A tryptophan lies among the aromatic side chains of a hydrophobic pocket in this target, a peptidylprolyl isomerase from Heterostelium pallidum. The binder is a nanobody.

Target: MGVDKVVIKAGNGIKPPKGVTVTVHYIGKLKDGTIFDNSIKKGVPYTFKLGFGKVIKGWDQGVAEMSVGEKAELTITPDLGYGARGIPGVIPGNSVLIFEVELITFK

Starting binder: QVQLQESGGGLVQAGGSLRLSCATSTHLSSLYAVAWFRQAPGKEREFVAVLLLFVDNTDYANSVKNRFTISRDNAKNTVYLQMNSLKPEDTAVYYCAATRGFFRYLGEKGYDNWGQGTQVTVSS

Structure prediction before any mutation:
């Protein structure tokens, strides 16, 4: 399994089905603690269509297992993230990605 | 929903310069990246340049490296593309695009907000 989820705060048990629009807050970091994105710092939650490749595969898989109100840590292997290529200047090749994600709502 | 408006396109002779502007409807601090793409007649839309606002970094397509510079004015919520040493091959409709997340910022799929485009024509 390329995504490991550890619950930080329990949700209500209602999980988003594939194709709904989810709204999350998140902090993304590398194993060394380098933060490469933070939606709370940007002041706007992130919204995307779940299960349609709008985000990395690890998010589509991991967020689908969260329930509304849940906060979780997702640890994502490179094959479900950015692989050997990474993102130049941001994410080195073959990086494990660590996200703290809060599922706010879906519709 | 972020609205984007390009301006600054036009006709210019080879070797000349233009500066394109991309005005956003939101504070640049709320965005992860703003990028420029271009589409020449009969070709697929291609990446030109990106400003990674959150990490304060830039990247460029090889074909425009050292000729184009992407920059911003936070007070005006505007991203610029300075295009120098223009070639006929740079002729295209130029689009700006924005994303709030770090995801696929080099490819079109990573951008969910697009401008309408501005024409740049470089005569030989």
């Amino acid at each position: 399994m390329g995504v490991d989820k550890v619950v930080i705060k329990a949700g209500n048990g209602i999980k988003p089905p594939k194709g709904v629009t989810v709204t999350v807050h998140y902090i993304g970091k590398l194993k060394d603690g380098t933060i490469f994105d933070n939606s709370i710092k940007k002041g706007v939650p992130y919204t995307f269509k779940l299960g349609f490749g709008k985000v990395i595969k690890g998010w589509d898989q991991g967020v689908a297992e969260m329930s509304v109100g849940e906060k979780a840590e997702l640890t994502i292997t490179p094959d479900l993230g950015y692989g050997a290529r990474g993102i130049p200047g941001v994410i080195p090749g073959n990086s494990v990605l660590i996200f703290e994600v809060e599922l706010i709502t879906f519709k | 929903q972020v609205q984007l408006q390009e301006s600054g396109g036009g006709l210019v002779q080879a070797g000349g310069s233009l500066r394109l502007s991309c005005a956003t409807s939101t504070h640049l601090s709320s965005l992860y990246a703003v990028a420029w793409f271009r589409q020449a007649p009969g070709k697929e839309r291609e990446f030109v340049a990106v400003l990674l606002l959150f990490v304060d970094n830039t990247d460029y397509a090889n074909s425009v490296k050292n000729r184009f510079t992407i920059s911003r004015d936070n007070a005006k919520n505007t991203v610029y593309l300075q295009m120098n040493s223009l070639k006929p091959e740079d002729t295209a409709v130029y689009y700006c695009a924005a994303t709030r997340g770090f995801f696929r910022y080099l490819g079109e799929k990573g951008y969910d907000n697009w401008g309408q485009g501005t024409q740049v024509t470089v005569s030989s």

All structures and binding changes here come from a model's assessment of predicted interfaces, with nothing measured. Numbering is sequential along each chain, not an antibody scheme. Substitutions are always in the binder, and the residues they contact are the target's. Each trial is compared with the parent, the best design so far.

In CDR3, Gly101 grazes Tyr26, Asp37 and Tyr46, while Phe103 rests against Tyr46, Val55 and Trp59, its backbone hydrogen-bonding to Tyr82. What does Gly101Ser/Phe103Leu do?

Prediction: It greatly impairs binding, and no reliable pose emerges. The loop may not tolerate this pair in its starting arrangement.

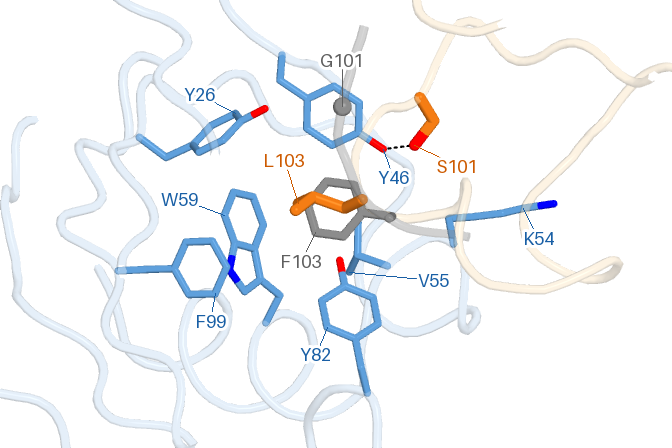
Gly101Ser/Phe103Leu near target Tyr26, Tyr46 and Trp59, with old side chains gray, new ones orange and target residues blue. Each close-up shows one of several predicted models, with close polar atoms joined by dashes; some don't hold up in repeat predictions, and the text doesn't count them.

Arg100 in CDR3 lies against Val44 and Tyr46, with a backbone hydrogen bond to Lys42. How does Arg100Phe/Phe103Val fare?

Prediction: Binding is essentially unchanged, so the parent stays. Phe100 preserves arginine's contacts, suggesting that charge matters little there. Val103 keeps the Tyr82 bond but loses the pocket packing.

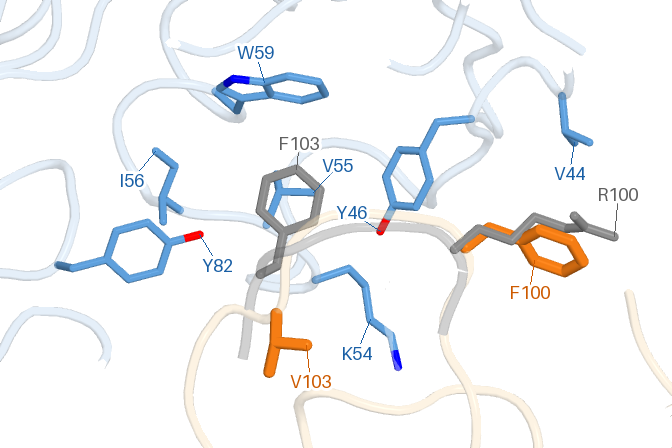
Arg100Phe/Phe103Val near target Val44, Tyr46 and Trp59.

Phe102 nestles among Tyr26, Phe36, Asp37, Tyr82, Ile91 and Phe99, its backbone bonded to Asp37. What follows from Gly101Leu/Phe102Tyr?

Prediction: Binding is severely impaired, with no dependable pose. Both substitutions add bulk, which might crowd the loop.

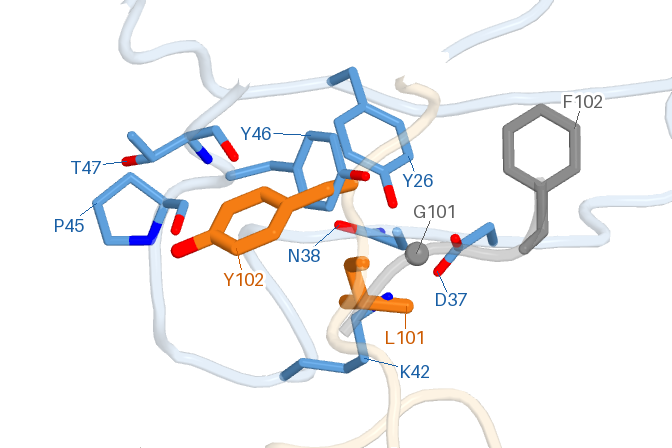
Gly101Leu/Phe102Tyr laid onto the parent's pose, near target Tyr26, Asp37 and Tyr46.

Phe54 in CDR2 covers Phe36, Asp37, Asn38, Lys41 and Lys42. What happens with Phe54Gly/Gly101Ala?

Prediction: The pair sharply impairs binding and leaves the pose uncertain. Removing a broad ring is a plausible cause, though Ala101 may contribute.

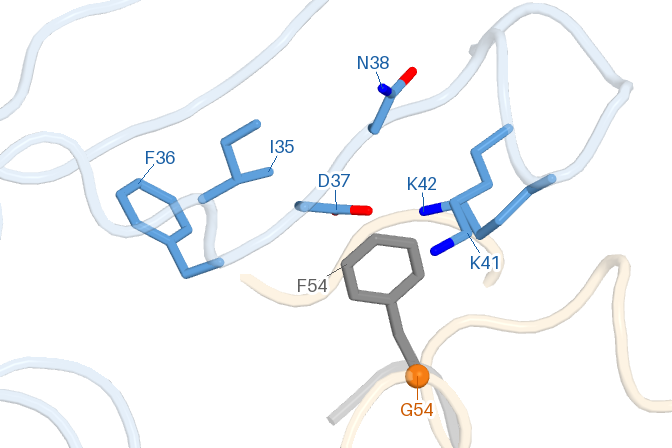
Phe54Gly laid onto the parent's pose, near target Phe36, Lys41 and Lys42.

Leu52 in CDR2 only brushes Val90, while Phe102 sits among the aromatics. What about Leu52Gln/Phe102Asn?

Prediction: Binding is strongly impaired, and the model cannot settle on a pose. Polar amides probably suit these greasy surfaces poorly.

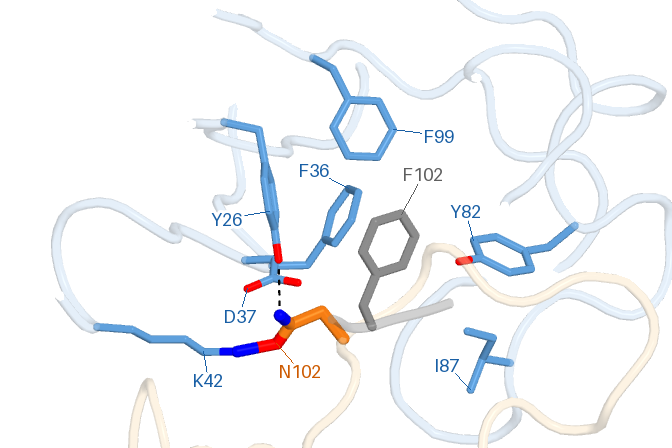
Phe102Asn near target Tyr26, Phe36 and Tyr82.

Like Leu52, Leu106 in CDR3 makes only a glancing contact, with Pro88. What does Leu52Tyr/Leu106Pro bring?

Prediction: It greatly improves binding and becomes the parent. Tyr52 leans on Ile87 and Val90 and hydrogen-bonds to the Pro88 backbone, while Pro106 meets Ile87. Both rings cover a hydrophobic target loop, and proline may stiffen CDR3. The binder's Phe102 shifts, losing its Asp37 bond.

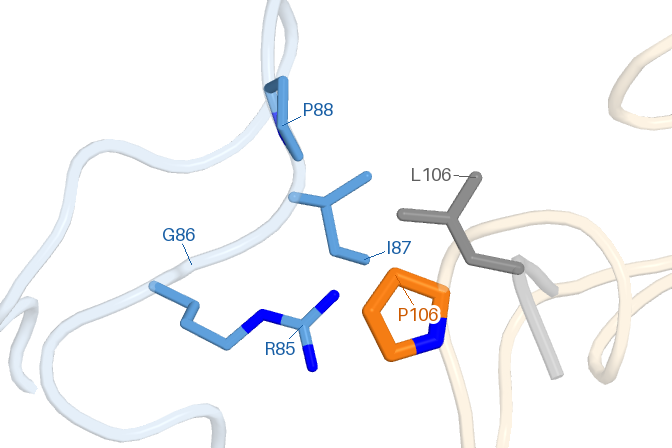
Leu106Pro near target Ile87 and Pro88.

Tyr32 in CDR1 touches Phe36 and Asp37 and hydrogen-bonds to the Phe36 backbone; Asp59 in CDR2 skims Pro88. How does Tyr32Asp/Asp59Val compare?

Prediction: Binding is heavily impaired. Asp32 forms a salt bridge with Lys42, but loses tyrosine's contacts and brings negative charge close to Asp37, probably a poor trade. Val59 hardly engages the target.

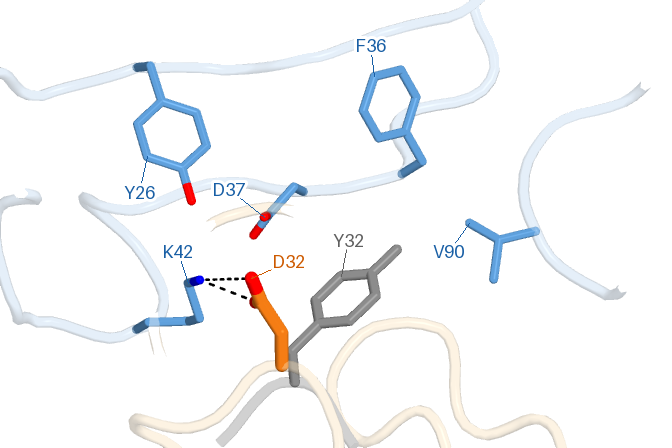
Tyr32Asp near target Phe36, Asp37 and Lys42.

Arg100 still holds Lys42 and Val44, while Phe102 now lies against Ile87, its backbone bonded to Tyr82. What comes of Arg100Ser/Phe102Val?

Prediction: Binding stays about level, and the parent is retained. Ser100 keeps the Lys42 backbone bond, and Val102 makes only light contacts. Neither large side chain seems essential.

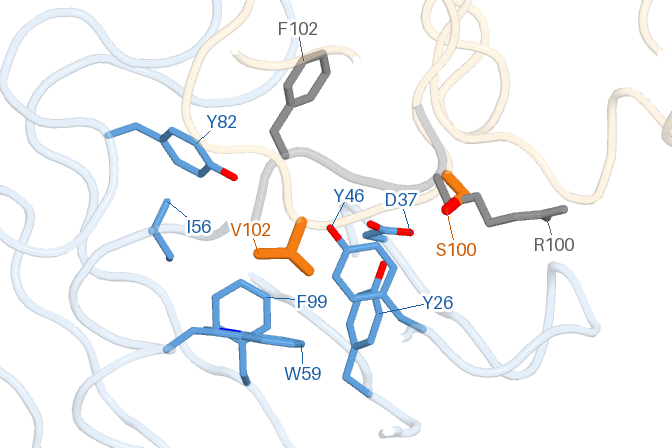
Arg100Ser/Phe102Val near target Tyr26, Asp37 and Tyr82, with the parent laid onto the new pose.

Tyr105 in CDR3 now has no lasting contact, and Phe102 remains beside Ile87. What does Phe102Val/Tyr105Leu do?

Prediction: This pair improves binding and is carried forward. Val102 fits against Phe36, Asp37 and Tyr82, with backbone bonds to the last two, while Leu105 brushes Tyr82 and Ile87. The loop may seat better, but valine's earlier pairing brought no gain, so it cannot take sole credit.

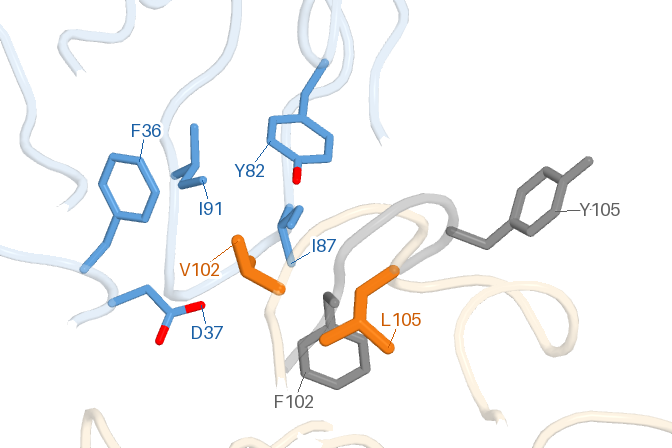
Phe102Val/Tyr105Leu near target Phe36, Asp37, Tyr82 and Ile87.

Ser29 in CDR1 grazes Lys42, and Phe103 fills the pocket of Tyr26, Tyr46, Val55, Trp59 and Phe99. How does Ser29Arg/Phe103Trp fare?

Prediction: It impairs binding. Trp103 additionally reaches Ile56, but the binder's Arg100 and Arg104 each lose a contact. The larger ring may displace the loop, or Arg29 may be repelled by nearby Lys42.

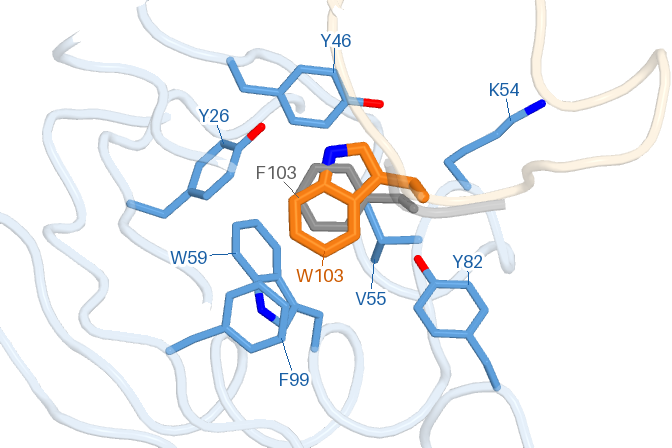
Phe103Trp near target Tyr26, Trp59 and Phe99.

Gly101 still skims Tyr26, Asp37 and Tyr46, beside Phe103 in the pocket. What does Gly101Ser/Phe103Leu do in this parent?

Prediction: Binding improves, giving a new parent. Ser101 hydrogen-bonds to Tyr26 and touches Tyr46. Leu103 keeps the pocket packing, adds Ile56, and trades the Tyr82 bond for one to the Ile56 backbone. This pair greatly impaired predicted binding in the first trial, so its value apparently depends on the intervening substitutions.

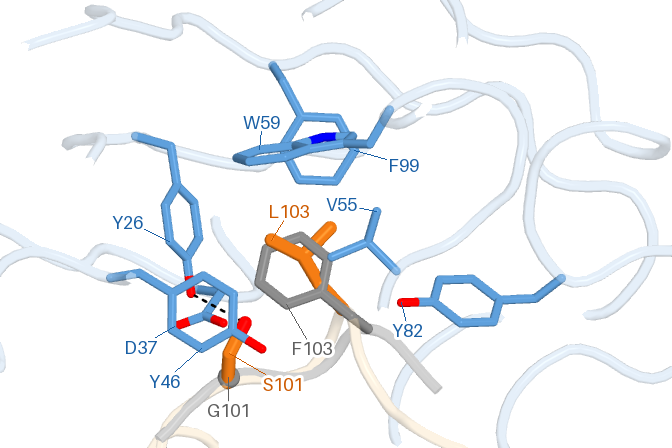
Gly101Ser/Phe103Leu near target Tyr26, Tyr46 and Trp59.

Val102 touches Phe36 and Asp37, and Leu103 occupies the pocket. What follows from Val102Met/Leu103Trp?

Prediction: Binding is drastically impaired, without a trustworthy pose. Enlarging both neighbors may overfill the site.

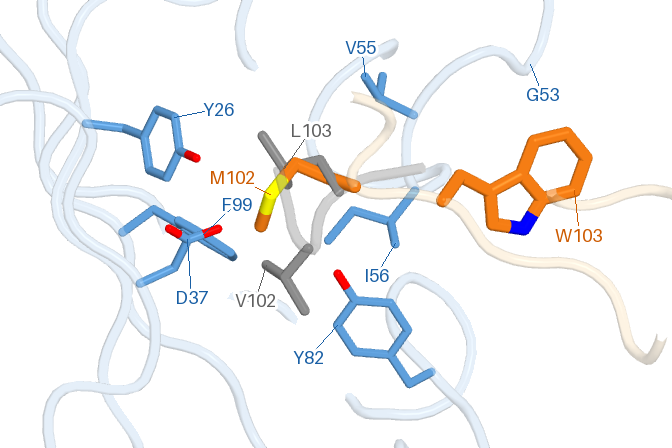
Val102Met/Leu103Trp near target Tyr26, Tyr82 and Phe99.

Arg104 in CDR3 rests on Tyr46, and Leu105 lightly meets Tyr82 and Ile87. What about Arg104His/Leu105Phe?

Prediction: The pair impairs binding. His104 keeps the Tyr46 contact and adds a hydrogen bond to it, and Phe105 presses against Ile87, so the contacts do not explain the loss.

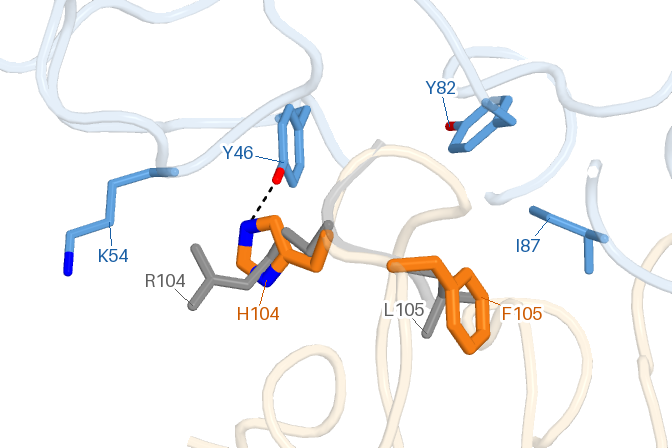
Arg104His/Leu105Phe near target Tyr46, Tyr82 and Ile87.

Phe54 spans Ile35 through Asn38, plus Lys41 and Lys42, while Ser101 bonds to Tyr26. How does Phe54Ile/Ser101Asn compare?

Prediction: Binding is greatly impaired. Ile54 reaches only Lys42, and Asn101 touches Tyr46 without the Tyr26 bond. Either loss could be responsible.

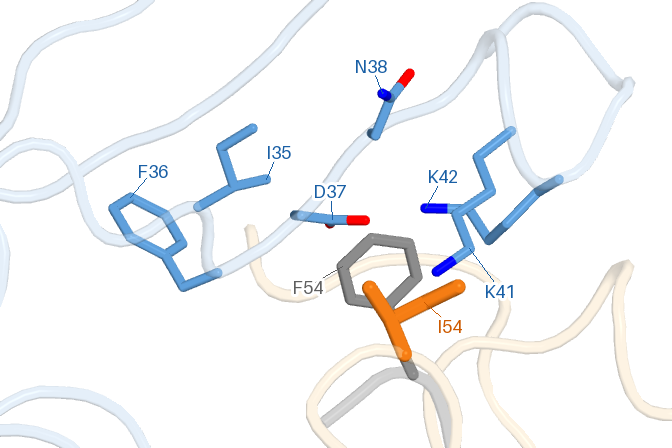
Phe54Ile near target Phe36, Lys41 and Lys42.

Tyr32 sits against Phe36 and Asp37, and Arg104 against Tyr46. What happens with Tyr32Leu/Arg104Pro?

Prediction: Binding hardly changes, and the parent stands. Leu32 retains only Asp37, and Pro104 grazes Tyr46 and Lys54. The Phe36 hydrogen bond seems dispensable, which points toward charge as a problem with Asp32.

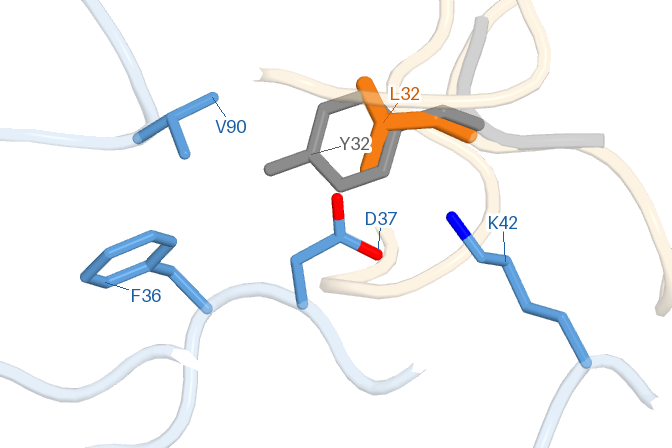
Tyr32Leu near target Phe36 and Asp37.

The binder's Val55, in CDR2, bridges Phe36 and Val90, while Leu105 skims Tyr82 and Ile87. What does Val55Ala/Leu105Phe bring?

Prediction: It strongly impairs binding. Ala55 loses Phe36, as does the binder's Tyr32 ring, suggesting a gap in the hydrophobic packing. Phe105 again meets Ile87 and may share the blame.

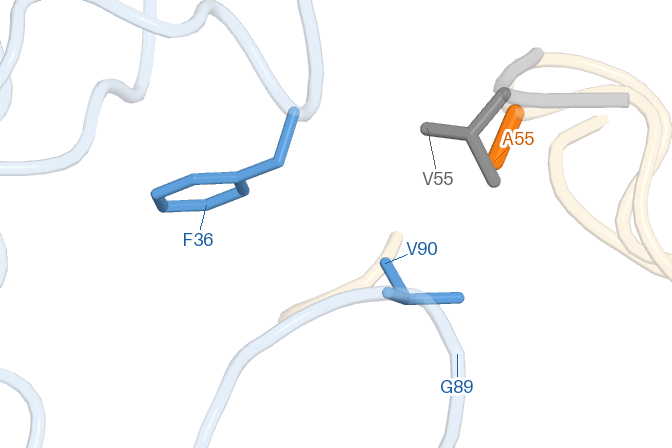
Val55Ala near target Phe36 and Val90.

Ser101 contacts Tyr26 and Tyr46, and Val102 anchors its backbone to Asp37 and Tyr82. How does Ser101Thr/Val102Leu fare?

Prediction: Binding is impaired. The hydrogen bonds survive and Leu102 reaches Ile87 and Ile91, but it loses packing against Asp37, and the binder's Pro106 leaves Tyr82. Extra bulk may nudge the loop aside.

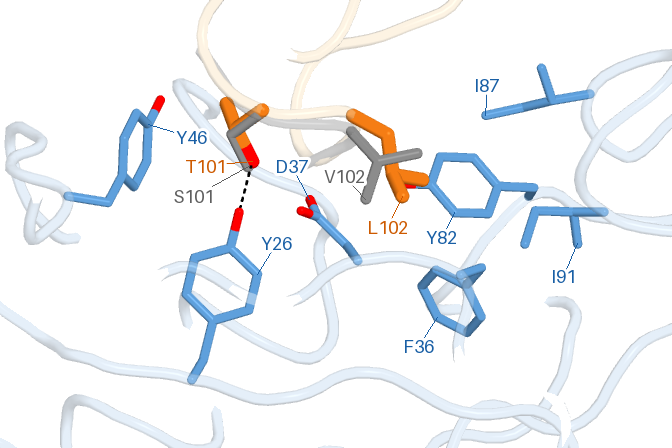
Ser101Thr/Val102Leu near target Tyr26, Phe36 and Tyr82.

The best design carries Leu52Tyr/Gly101Ser/Phe102Val/Phe103Leu/Tyr105Leu/Leu106Pro. It is predicted to improve binding greatly over the start, with a confidently modelled interface.

Final binder: QVQLQESGGGLVQAGGSLRLSCATSTHLSSLYAVAWFRQAPGKEREFVAVLYLFVDNTDYANSVKNRFTISRDNAKNTVYLQMNSLKPEDTAVYYCAATRSVLRLPGEKGYDNWGQGTQVTVSS

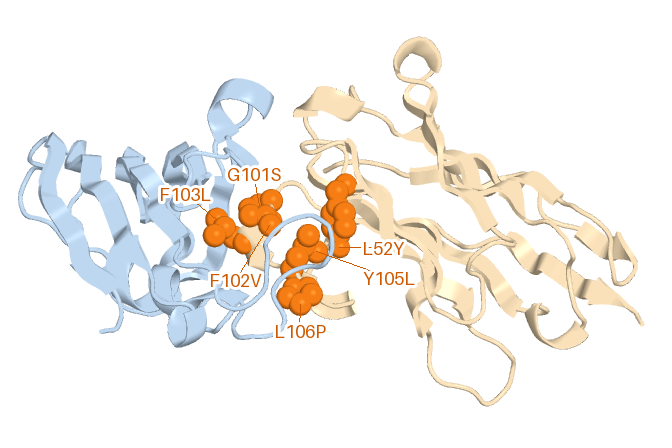
The final complex, with the target pale blue, the binder pale orange and side chains that differ from the start as orange spheres.

The predictions favor a compact CDR3 tip on the binder: Ser101 bonding to the target's Tyr26, Val102 with backbone bonds to Asp37 and Tyr82, and Leu103 in the Trp59 pocket. Around it, they favor Phe54 across the target's Ile35 to Lys42 surface, Val55 between Phe36 and Val90, and Tyr52 paired with Pro106 near the Ile87 loop and Tyr82. Binder positions 100 and 104 appear more tolerant.

The predictions disfavor negative charge at binder position 32, smaller side chains at 54 or 55, tryptophan at 103, phenylalanine at 105, and added bulk at 101 and 102 once serine and valine are in place. Every substitution was tried in a pair, so these preferences are inferences, and they can shift with the rest of the binder.